# Editing a nanobody against a DUF1795 domain-containing protein

The target is a DUF1795 domain-containing protein from Frischella perrara.

Target sequence: MNQQAQLYTYQFNEGQLILPEAYQDDSVQILKLPHKQANLIITRTILKAQQTEDSYFKQQIALLKKEMRHLIVGDRVMTTLGGEKAIEAKQVQIQFENKGVVLYQFLLTTVRPDSSHLLVLTYSQPRPLTEADNQCWQAIKDSFIPA

Starting nanobody (VHH), numbered sequentially along the chain: QVQLVESGGGSVQAGGSLRLSCAASGNISSVKSYGWFRQAPGKEREGVAALNLVMDITYYADSVKGRFTVSLDNAKNTVYLQMNSLKPEDTALYYCAASSRFYPYGSLDPEDYDYWGQGTQVTVSA

Predicted complex (target, then binder):
Amino acid sequence: MNQQAQLYTYQFNEGQLILPEAYQDDSVQILKLPHKQANLIITRTILKAQQTEDSYFKQQIALLKKEMRHLIVGDRVMTTLGGEKAIEAKQVQIQFENKGVVLYQFLLTTVRPDSSHLLVLTYSQPRPLTEADNQCWQAIKDSFIPA
Amino acid sequence: QVQLVESGGGSVQAGGSLRLSCAASGNISSVKSYGWFRQAPGKEREGVAALNLVMDITYYADSVKGRFTVSLDNAKNTVYLQMNSLKPEDTALYYCAASSRFYPYGSLDPEDYDYWGQGTQVTVSA
């Protein structure tokens, strides 16, 4: 037994695994909120060497402006993810037509402090966002606890 | 290490149809999007269609909207490009590409794709 061996715990819904090496989590979480008839999508990416969070976002909006019908992009605003130990994030409201359905979204991005790791949270529904949806979204953001 | 193998290219008269296939294998669980690109002689490679697997969003270049359809058969790990109402201007070498990068709304920029097939020729005669 190597006394310096690190054990890397991976936690998931059904329990945990111990892996023999550090891992890169490429998973995507798609959480259905059936009463809200909405999805919360949690994704991760690593920014390219010449890419910033802002250039990543601008590229994506430029694509939507070019390719999508019924596009409305709100103001991109500073916000926070979490409560007392909140981290800085940026969010925007976006709507566009996809496959005959108009999707209404909160899109939040934040860059992990120790890397080029970008966290993206997308709240998406097929109906206009109401004040109740804003309150739901705010509660989700406030509940974040950094690892 | 994602391998992409295109097939289904060929020659067709204007107004005809072709279906291209792209069989994906290897470490495909990391793929976030597939794209179809094309390059005509003397032109730069251009995006034709893309499929964002995470958001289930498809994109098309203006020149092919309404004529081309991209789709995925998850059971076969095969991406298709159905090309209808073909024009001589569609003549090109067609490439399948895959990206492990996440873009919420996708990308038609070749520089955003990490893995490429060898291409399949499509020739449309007047």
């Amino acid at each position: 037994m190597n006394q310096q061996a690190q054990l890397y715990t991976y936690q998931f819904n059904e329990g945990q695994l111990i892996l023999p090496e550090a891992y890169q989590d490429d998973s995507v979480q798609i959480l259905k909120l059936p009463h809200k008839q909405a999805n919360l999508i949690i994704t991760r990416t690593i920014l390219k060497a010449q890419q910033t969070e802002d250039s990543y976002f601008k590229q994506q909006i430029a694509l939507l402006k070019k390719e999508m019908r019924h596009l409305i992009v709100g103001d991109r605003v500073m916000t926070t993810l979490g409560g007392e130990k909140a981290i800085e994030a940026k969010q925007v409201q976006i709507q566009f037509e996809n496959k005959g359905v108009v999707l209404y979204q909160f899109l939040l991005t934040t860059v992990r402090p120790d890397s080029s790791h970008l966290l993206v949270l997308t709240y998406s529904q097929p109906r206009p966002l109401t004040e109740a949806d804003n309150q739901c979204w705010q509660a989700i953001k406030d509940s974040f606890i950094p690892a | 290490q994602v391998q992409l193998v295109e097939s289904g290219g060929g020659s067709v008269q204007a107004g005809g149809s072709l279906r291209l296939s792209c069989a994906a294998s290897g470490n495909i669980s990391s793929v976030k999007s597939y794209g179809w690109f094309r390059q005509a002689p003397g032109k730069e490679r251009e995006g034709v269609a893309a499929l964002n697997l995470v958001m289930d969003i498809t994109y098309y270049a203006d020149s092919v909207k309404g004529r081309f359809t991209v789709s995925l058969d998850n059971a076969k790990n095969t991406v298709y490009l159905q090309m209808n109402s073909l024009k001589p201007e569609d003549t090109a070498l067609y490439y399948c590409a895959a990206s492990s990068r996440f873009y919420p709304y996708g990308s038609l920029d070749p520089e955003d794709y990490d893995y490429w097939g060898q291409g399949t020729q499509v020739t449309v005669s007047a």

All structures here are modeled, and every effect on binding is a prediction drawn from them, not a measurement.

## Round 1: F102Y+Y105M

Against the target, the F102Y+Y105M form is predicted to perform far worse than the running best, here the starting design. In the binder's original CDR3, F102 rests on target T43 and V120, while Y105 lies against target Q60, L64, I94 and F96 and hydrogen-bonds to target Q105. The variant cannot be placed reliably, and neither edit can be blamed alone.

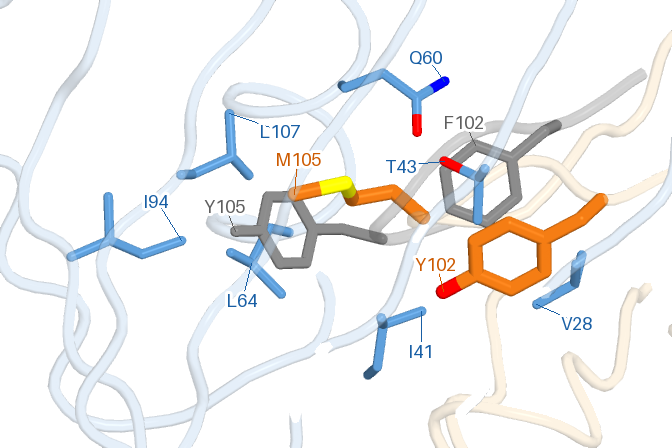
F102Y+Y105M near target T43, Q60, L64 and I94, with old side chains gray, new ones orange and target residues blue. Only one of the repeated predictions is pictured each time, with dashes for its possible hydrogen bonds; only those that persist from model to model count as bonds in the text.

## Round 2: K32R+S107Y

The K32R+S107Y change is predicted to loosen the binder's hold greatly. K32, in CDR1, lies against target V28, and S107, in CDR3, only grazes target Q59 and L63. Both replacements are larger and might crowd the interface, but no dependable complex emerges to show this.

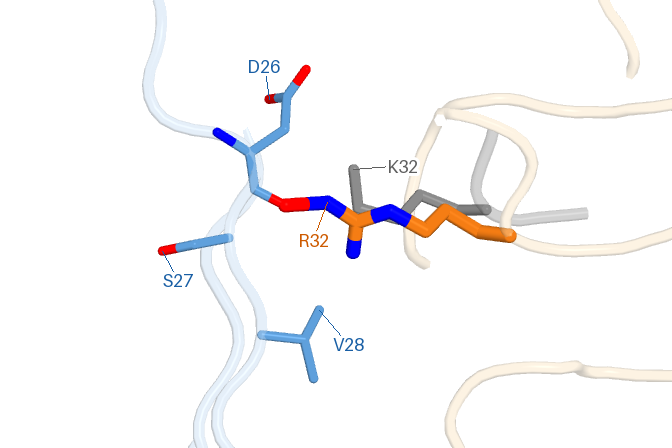
K32R beside target D26, S27 and V28.

## Round 3: G106N

The G106N substitution sharply reduces predicted affinity. The backbone of G106, in CDR3, hydrogen-bonds to target Q60, and with asparagine the binding mode becomes uncertain. The loop may need glycine's small size or conformational freedom here.

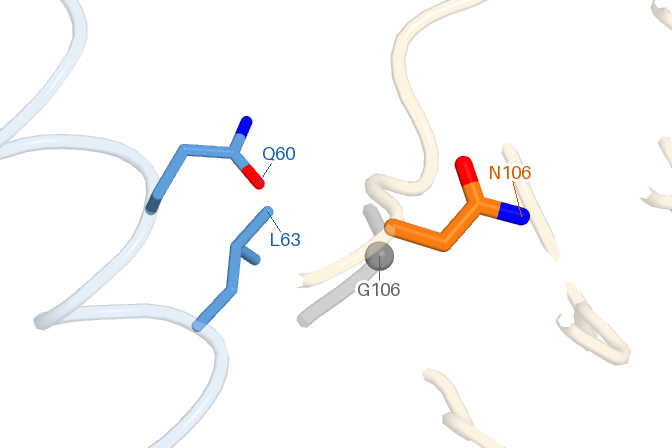
G106N beside target Q60 and L63.

## Round 4: Y105R

The Y105R form is expected to perform far worse than the running best, and it yields no trustworthy arrangement on the target. Arginine would replace an aromatic ring with a charge beside target L64, I94 and F96, probably a poor match for that hydrophobic patch.

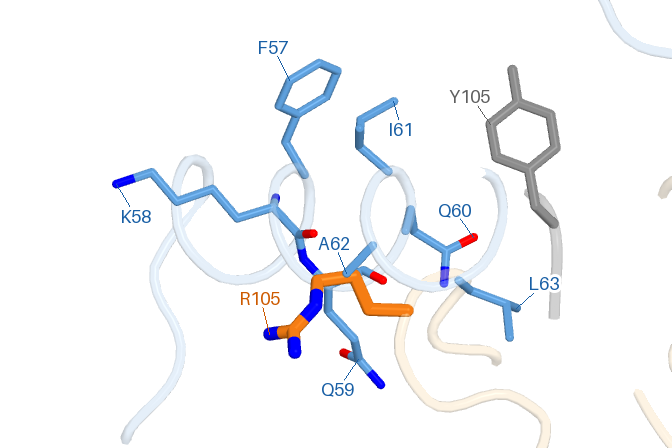
Y105R laid onto the earlier design's pose, near target F57, Q60 and I61.

## Round 5: Y59W+F102Y+Y105P

With Y59W+F102Y+Y105P, the modeled hold is much looser. Binder Y59, in CDR2, normally leans on target L63 and E67. Proline at 105 removes the ring and constrains the CDR3 backbone, which could be costly, but the variant's placement is unresolved and the edits cannot be separated.

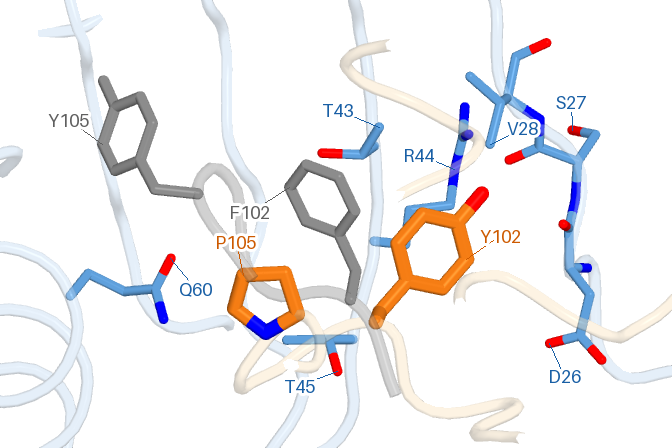
F102Y+Y105P laid onto the earlier design's pose, near target V28, T43, T45 and Q60.

## Round 6: F102Q

The F102Q substitution enhances predicted affinity and becomes the running best. Phenylalanine touched target T43 and V120, with backbone hydrogen bonds to T45 and Y56. Glutamine keeps T43, adds contact with target V28 and R44, and hydrogen-bonds to the target backbone at D26, S27 and R44. Its amide seems to satisfy polar groups that a phenyl ring cannot. Binder D109 also gains a salt bridge to target K48, while binder P104 eases away from target Y56 and Q60.

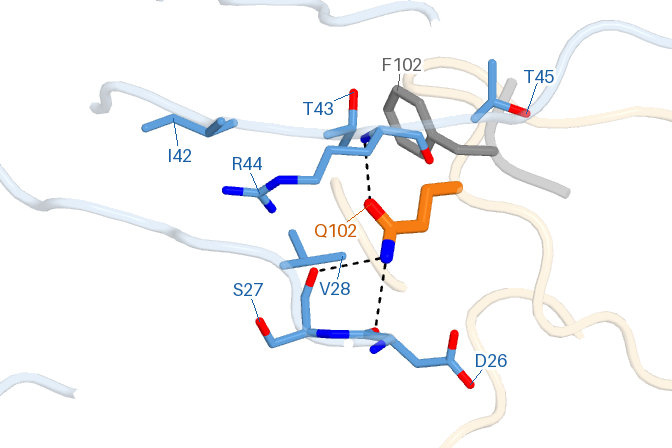
F102Q among target D26, S27, V28, T43 and R44.

## Round 7: K32Y

The K32Y form is computed to perform better than the running best and is carried forward. Lysine already touches target V28 and hydrogen-bonds to the backbone of target D26. Tyrosine does both and also bonds to the V28 backbone, although binder V54 loses its contact with that valine. A ring bearing a hydroxyl plausibly suits this mix of nonpolar surface and exposed backbone.

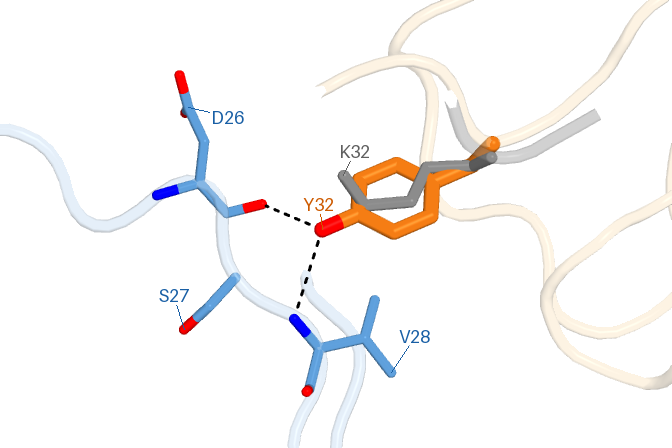
K32Y beside target D26, S27 and V28.

## Round 8: R101Y+Y103E+P104H

The R101Y+Y103E+P104H change leaves the predicted hold much looser. In the running best's CDR3, R101 bonds to the backbone of target I46 and touches K48, Y103 lies on target T45, Y56 and Q60, and P104 sits loosely near target L107 and V120. The variant has no credible placement. Glutamate and histidine may be too polar for these surroundings, though no edit is isolated.

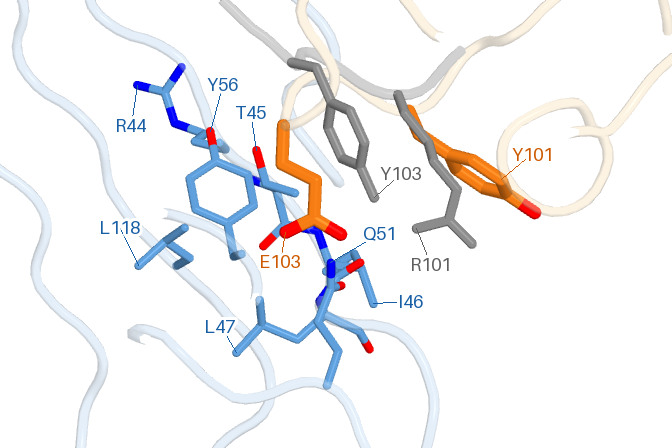
R101Y+Y103E laid onto the earlier design's pose, near target T45, I46 and Y56.

## Round 9: Y105W

The Y105W substitution greatly reduces computed affinity. Tryptophan retains tyrosine's side-chain partners and reaches target I61, but the backbone hydrogen bond to target Q60 disappears. Binder Y32 also loses its bond to target V28, and framework K65 its salt bridge to target E67. The larger ring may fit this loop only by shifting the binder.

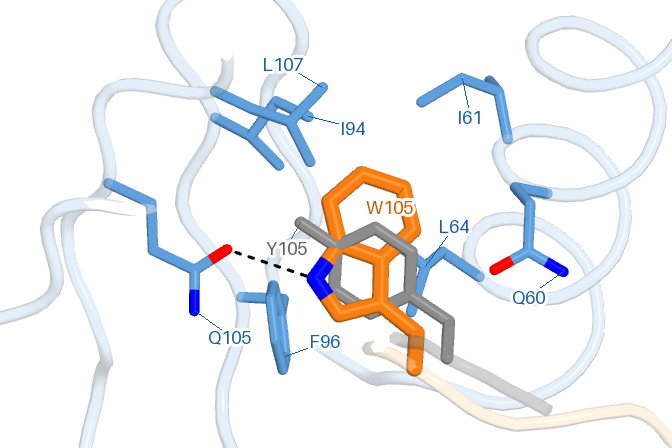
Y105W among target Q60, I61, L64, I94, F96 and L107.

## Round 10: Y59R+Y105R+G106D

The Y59R+Y105R+G106D form is predicted to fall far below the running best, with no reliable bound structure. It puts charges where binder Y59 meets target L63, E67 and M68, where Y105 fills the hydrophobic patch, and where G106 bonds to target Q60. The earlier single edits at 105 and 106 suggest that either position could account for the loss.

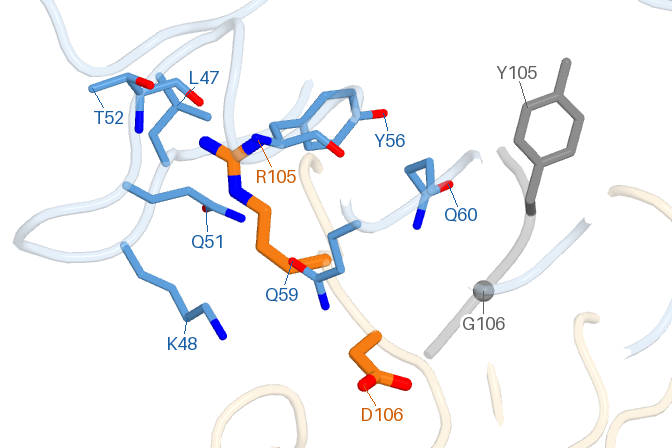
Y105R+G106D laid onto the earlier design's pose, near target Y56, Q59 and Q60.

## Round 11: Y103F+P104L

The Y103F+P104L change tightens the predicted hold, and both edits join the running best. Where proline made only glancing contact, leucine settles against target Y56, Q60, L107 and V120, and its backbone hydrogen-bonds to Y56. F103 touches the target less than Y103 did, while binder Q102 gains a backbone bond to target T45. Better filling at 104 is a plausible explanation, but the edits are tested only together.

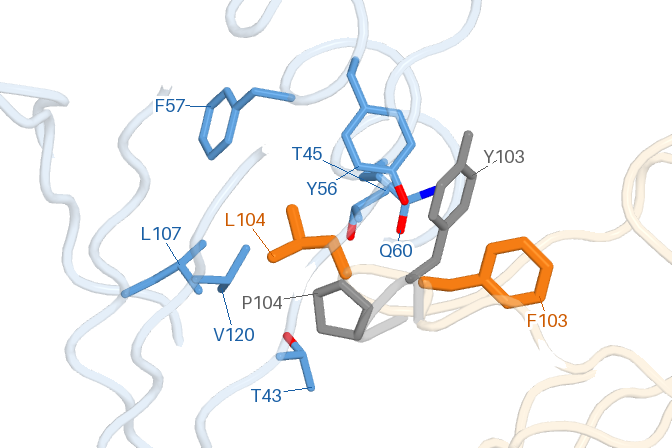
Y103F+P104L near target T45, Y56, Q60, L107 and V120.

## Round 12: Y59K+D112W

The Y59K+D112W substitutions markedly reduce predicted affinity. Binder K59 forms a salt bridge to target E67 but gives up contact with L63. In CDR3, W112 reaches target Q59 and L63 at the expense of aspartate's salt bridge to K48. The backbone bonds from binder Q102 and L104 to target T45 and Y56 also vanish, suggesting that the new contacts come with a less well seated loop.

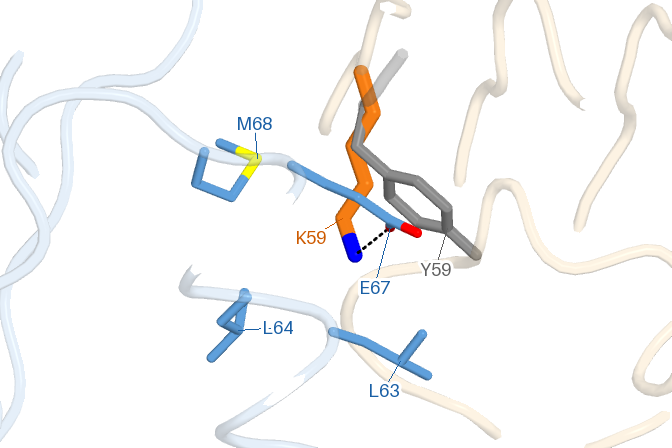
Y59K beside target L63, L64, E67 and M68.

## Round 13: Q102W+Y105Q

The Q102W+Y105Q form is modeled as performing far worse than the running best. It removes both the amide that bonds to the target backbone at D26, S27 and R44 and the ring that covers target L64, I94 and F96. Either loss could matter, and the variant's position on the target is too uncertain to tell.

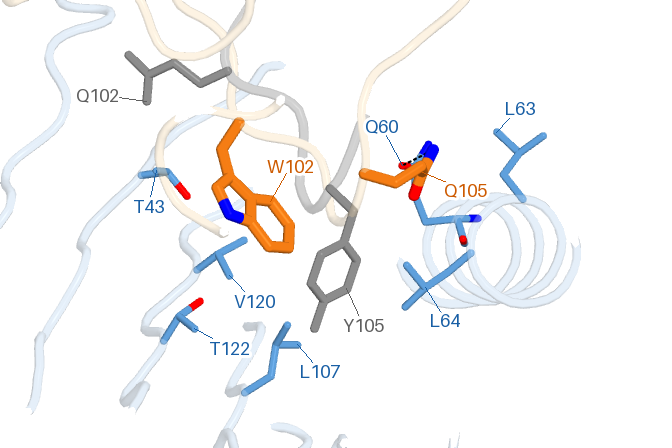
Q102W+Y105Q near target T43, Q60, L64, L107 and V120.

## Round 14: Y105W

With Y105W, the predicted hold is neither appreciably tighter nor looser, so tyrosine stays. Tryptophan gains target F57 and I61 but loses F96 and the hydrogen bond to target Q105. Unlike in round 9, the backbone bond to target Q60 survives. The running best now carries Y103F+P104L, which apparently lets the loop accommodate the larger ring.

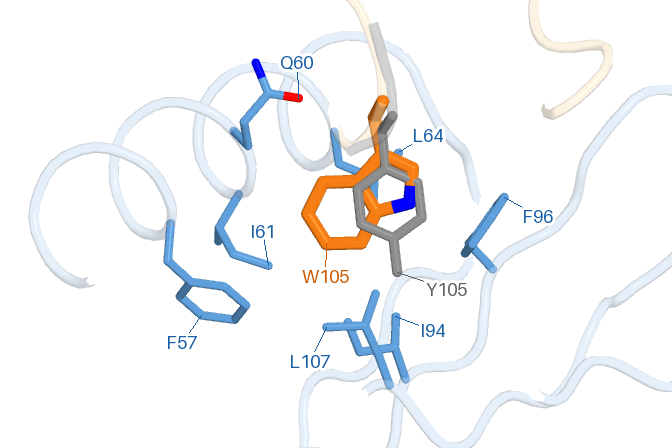
Y105W among target F57, Q60, I61, L64, I94 and L107.

## Round 15: M55Y

The M55Y substitution is about neutral for predicted affinity and is not kept. In CDR2, M55 only brushes target I41, Q105 and T122. Tyrosine rests against I41 and hydrogen-bonds to T122, and binder L104 gains a backbone bond to target Q60. These contacts do not explain the lack of improvement.

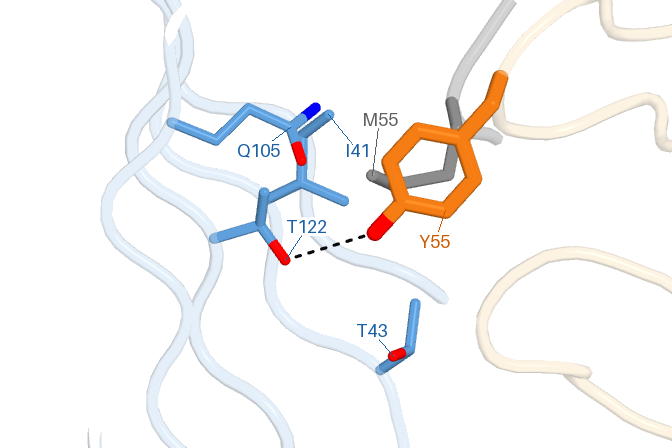
M55Y near target I41, T43, Q105 and T122.

## Round 16: R101Y+L104F+Y105W

The R101Y+L104F+Y105W form is predicted to perform better than the running best, and all three edits are kept. Y101 preserves the bond to the backbone of target I46, lies against target T45, I46 and Y56, and removes a positive charge near target K48. F104 keeps leucine's partners and extends to target T45, F57, T109 and L118. W105 adds target F57 and I61 while retaining F96 and the bonds to Q60 and Q105. Binder D109 loses its salt bridge to target K48. The rings appear to fill the hydrophobic surface more completely, but their individual contributions are unknown.

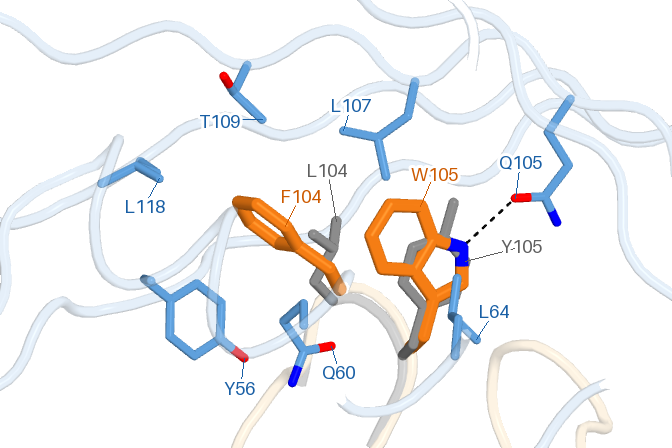
L104F+Y105W among target Y56, Q60, L64, L107, T109 and L118.

## The final design

The best design overall is that of round 16, carrying K32Y+R101Y+F102Q+Y103F+P104F+Y105W relative to the start. It is predicted to bind far better than the starting nanobody, with a confidently modeled interface.

Final sequence: QVQLVESGGGSVQAGGSLRLSCAASGNISSVYSYGWFRQAPGKEREGVAALNLVMDITYYADSVKGRFTVSLDNAKNTVYLQMNSLKPEDTALYYCAASSYQFFWGSLDPEDYDYWGQGTQVTVSA

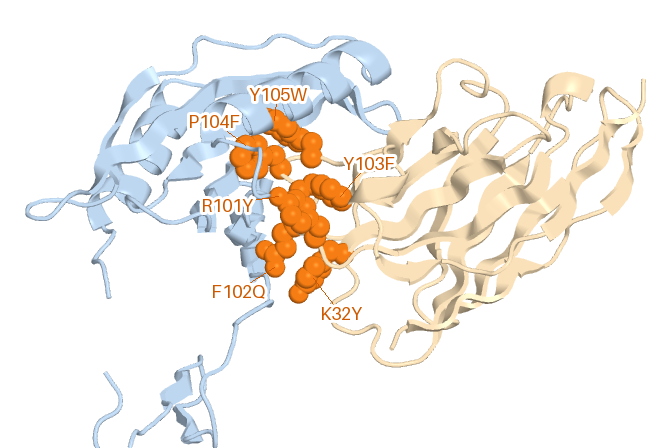
The final complex, with the target pale blue, the binder pale orange and side chains that differ from the start as orange spheres.

## What this target wants from a binder

The predictions favor a CDR3 that sets large hydrophobic side chains between the target's helix and strands. Binder position 104 suits leucine or phenylalanine against target Y56, L107 and V120. Position 105 needs an aromatic ring against target L64, I94 and F96: tyrosine serves throughout, whereas tryptophan is tolerated only after positions 103 and 104 change. Glycine at 106 and the backbone bonds to target Q60 are worth preserving.

Beside this core, the models favor neutral hydrogen-bonding side chains that reach the target's backbone: glutamine at binder 102 for D26 and R44, tyrosine at 32 for D26 and V28, and, as part of the final combination, tyrosine at 101 for I46. Binder Y59 against target L63 and M68, and the salt bridges from binder D56 and D112 to target K99 and K48, complete the rim.

The predictions argue against charged or nonaromatic residues at 105, replacing G106, and probably bulky rings at 102, although those are introduced only alongside other edits. They also discourage accepting new side-chain contacts at the cost of CDR3's backbone hydrogen bonds.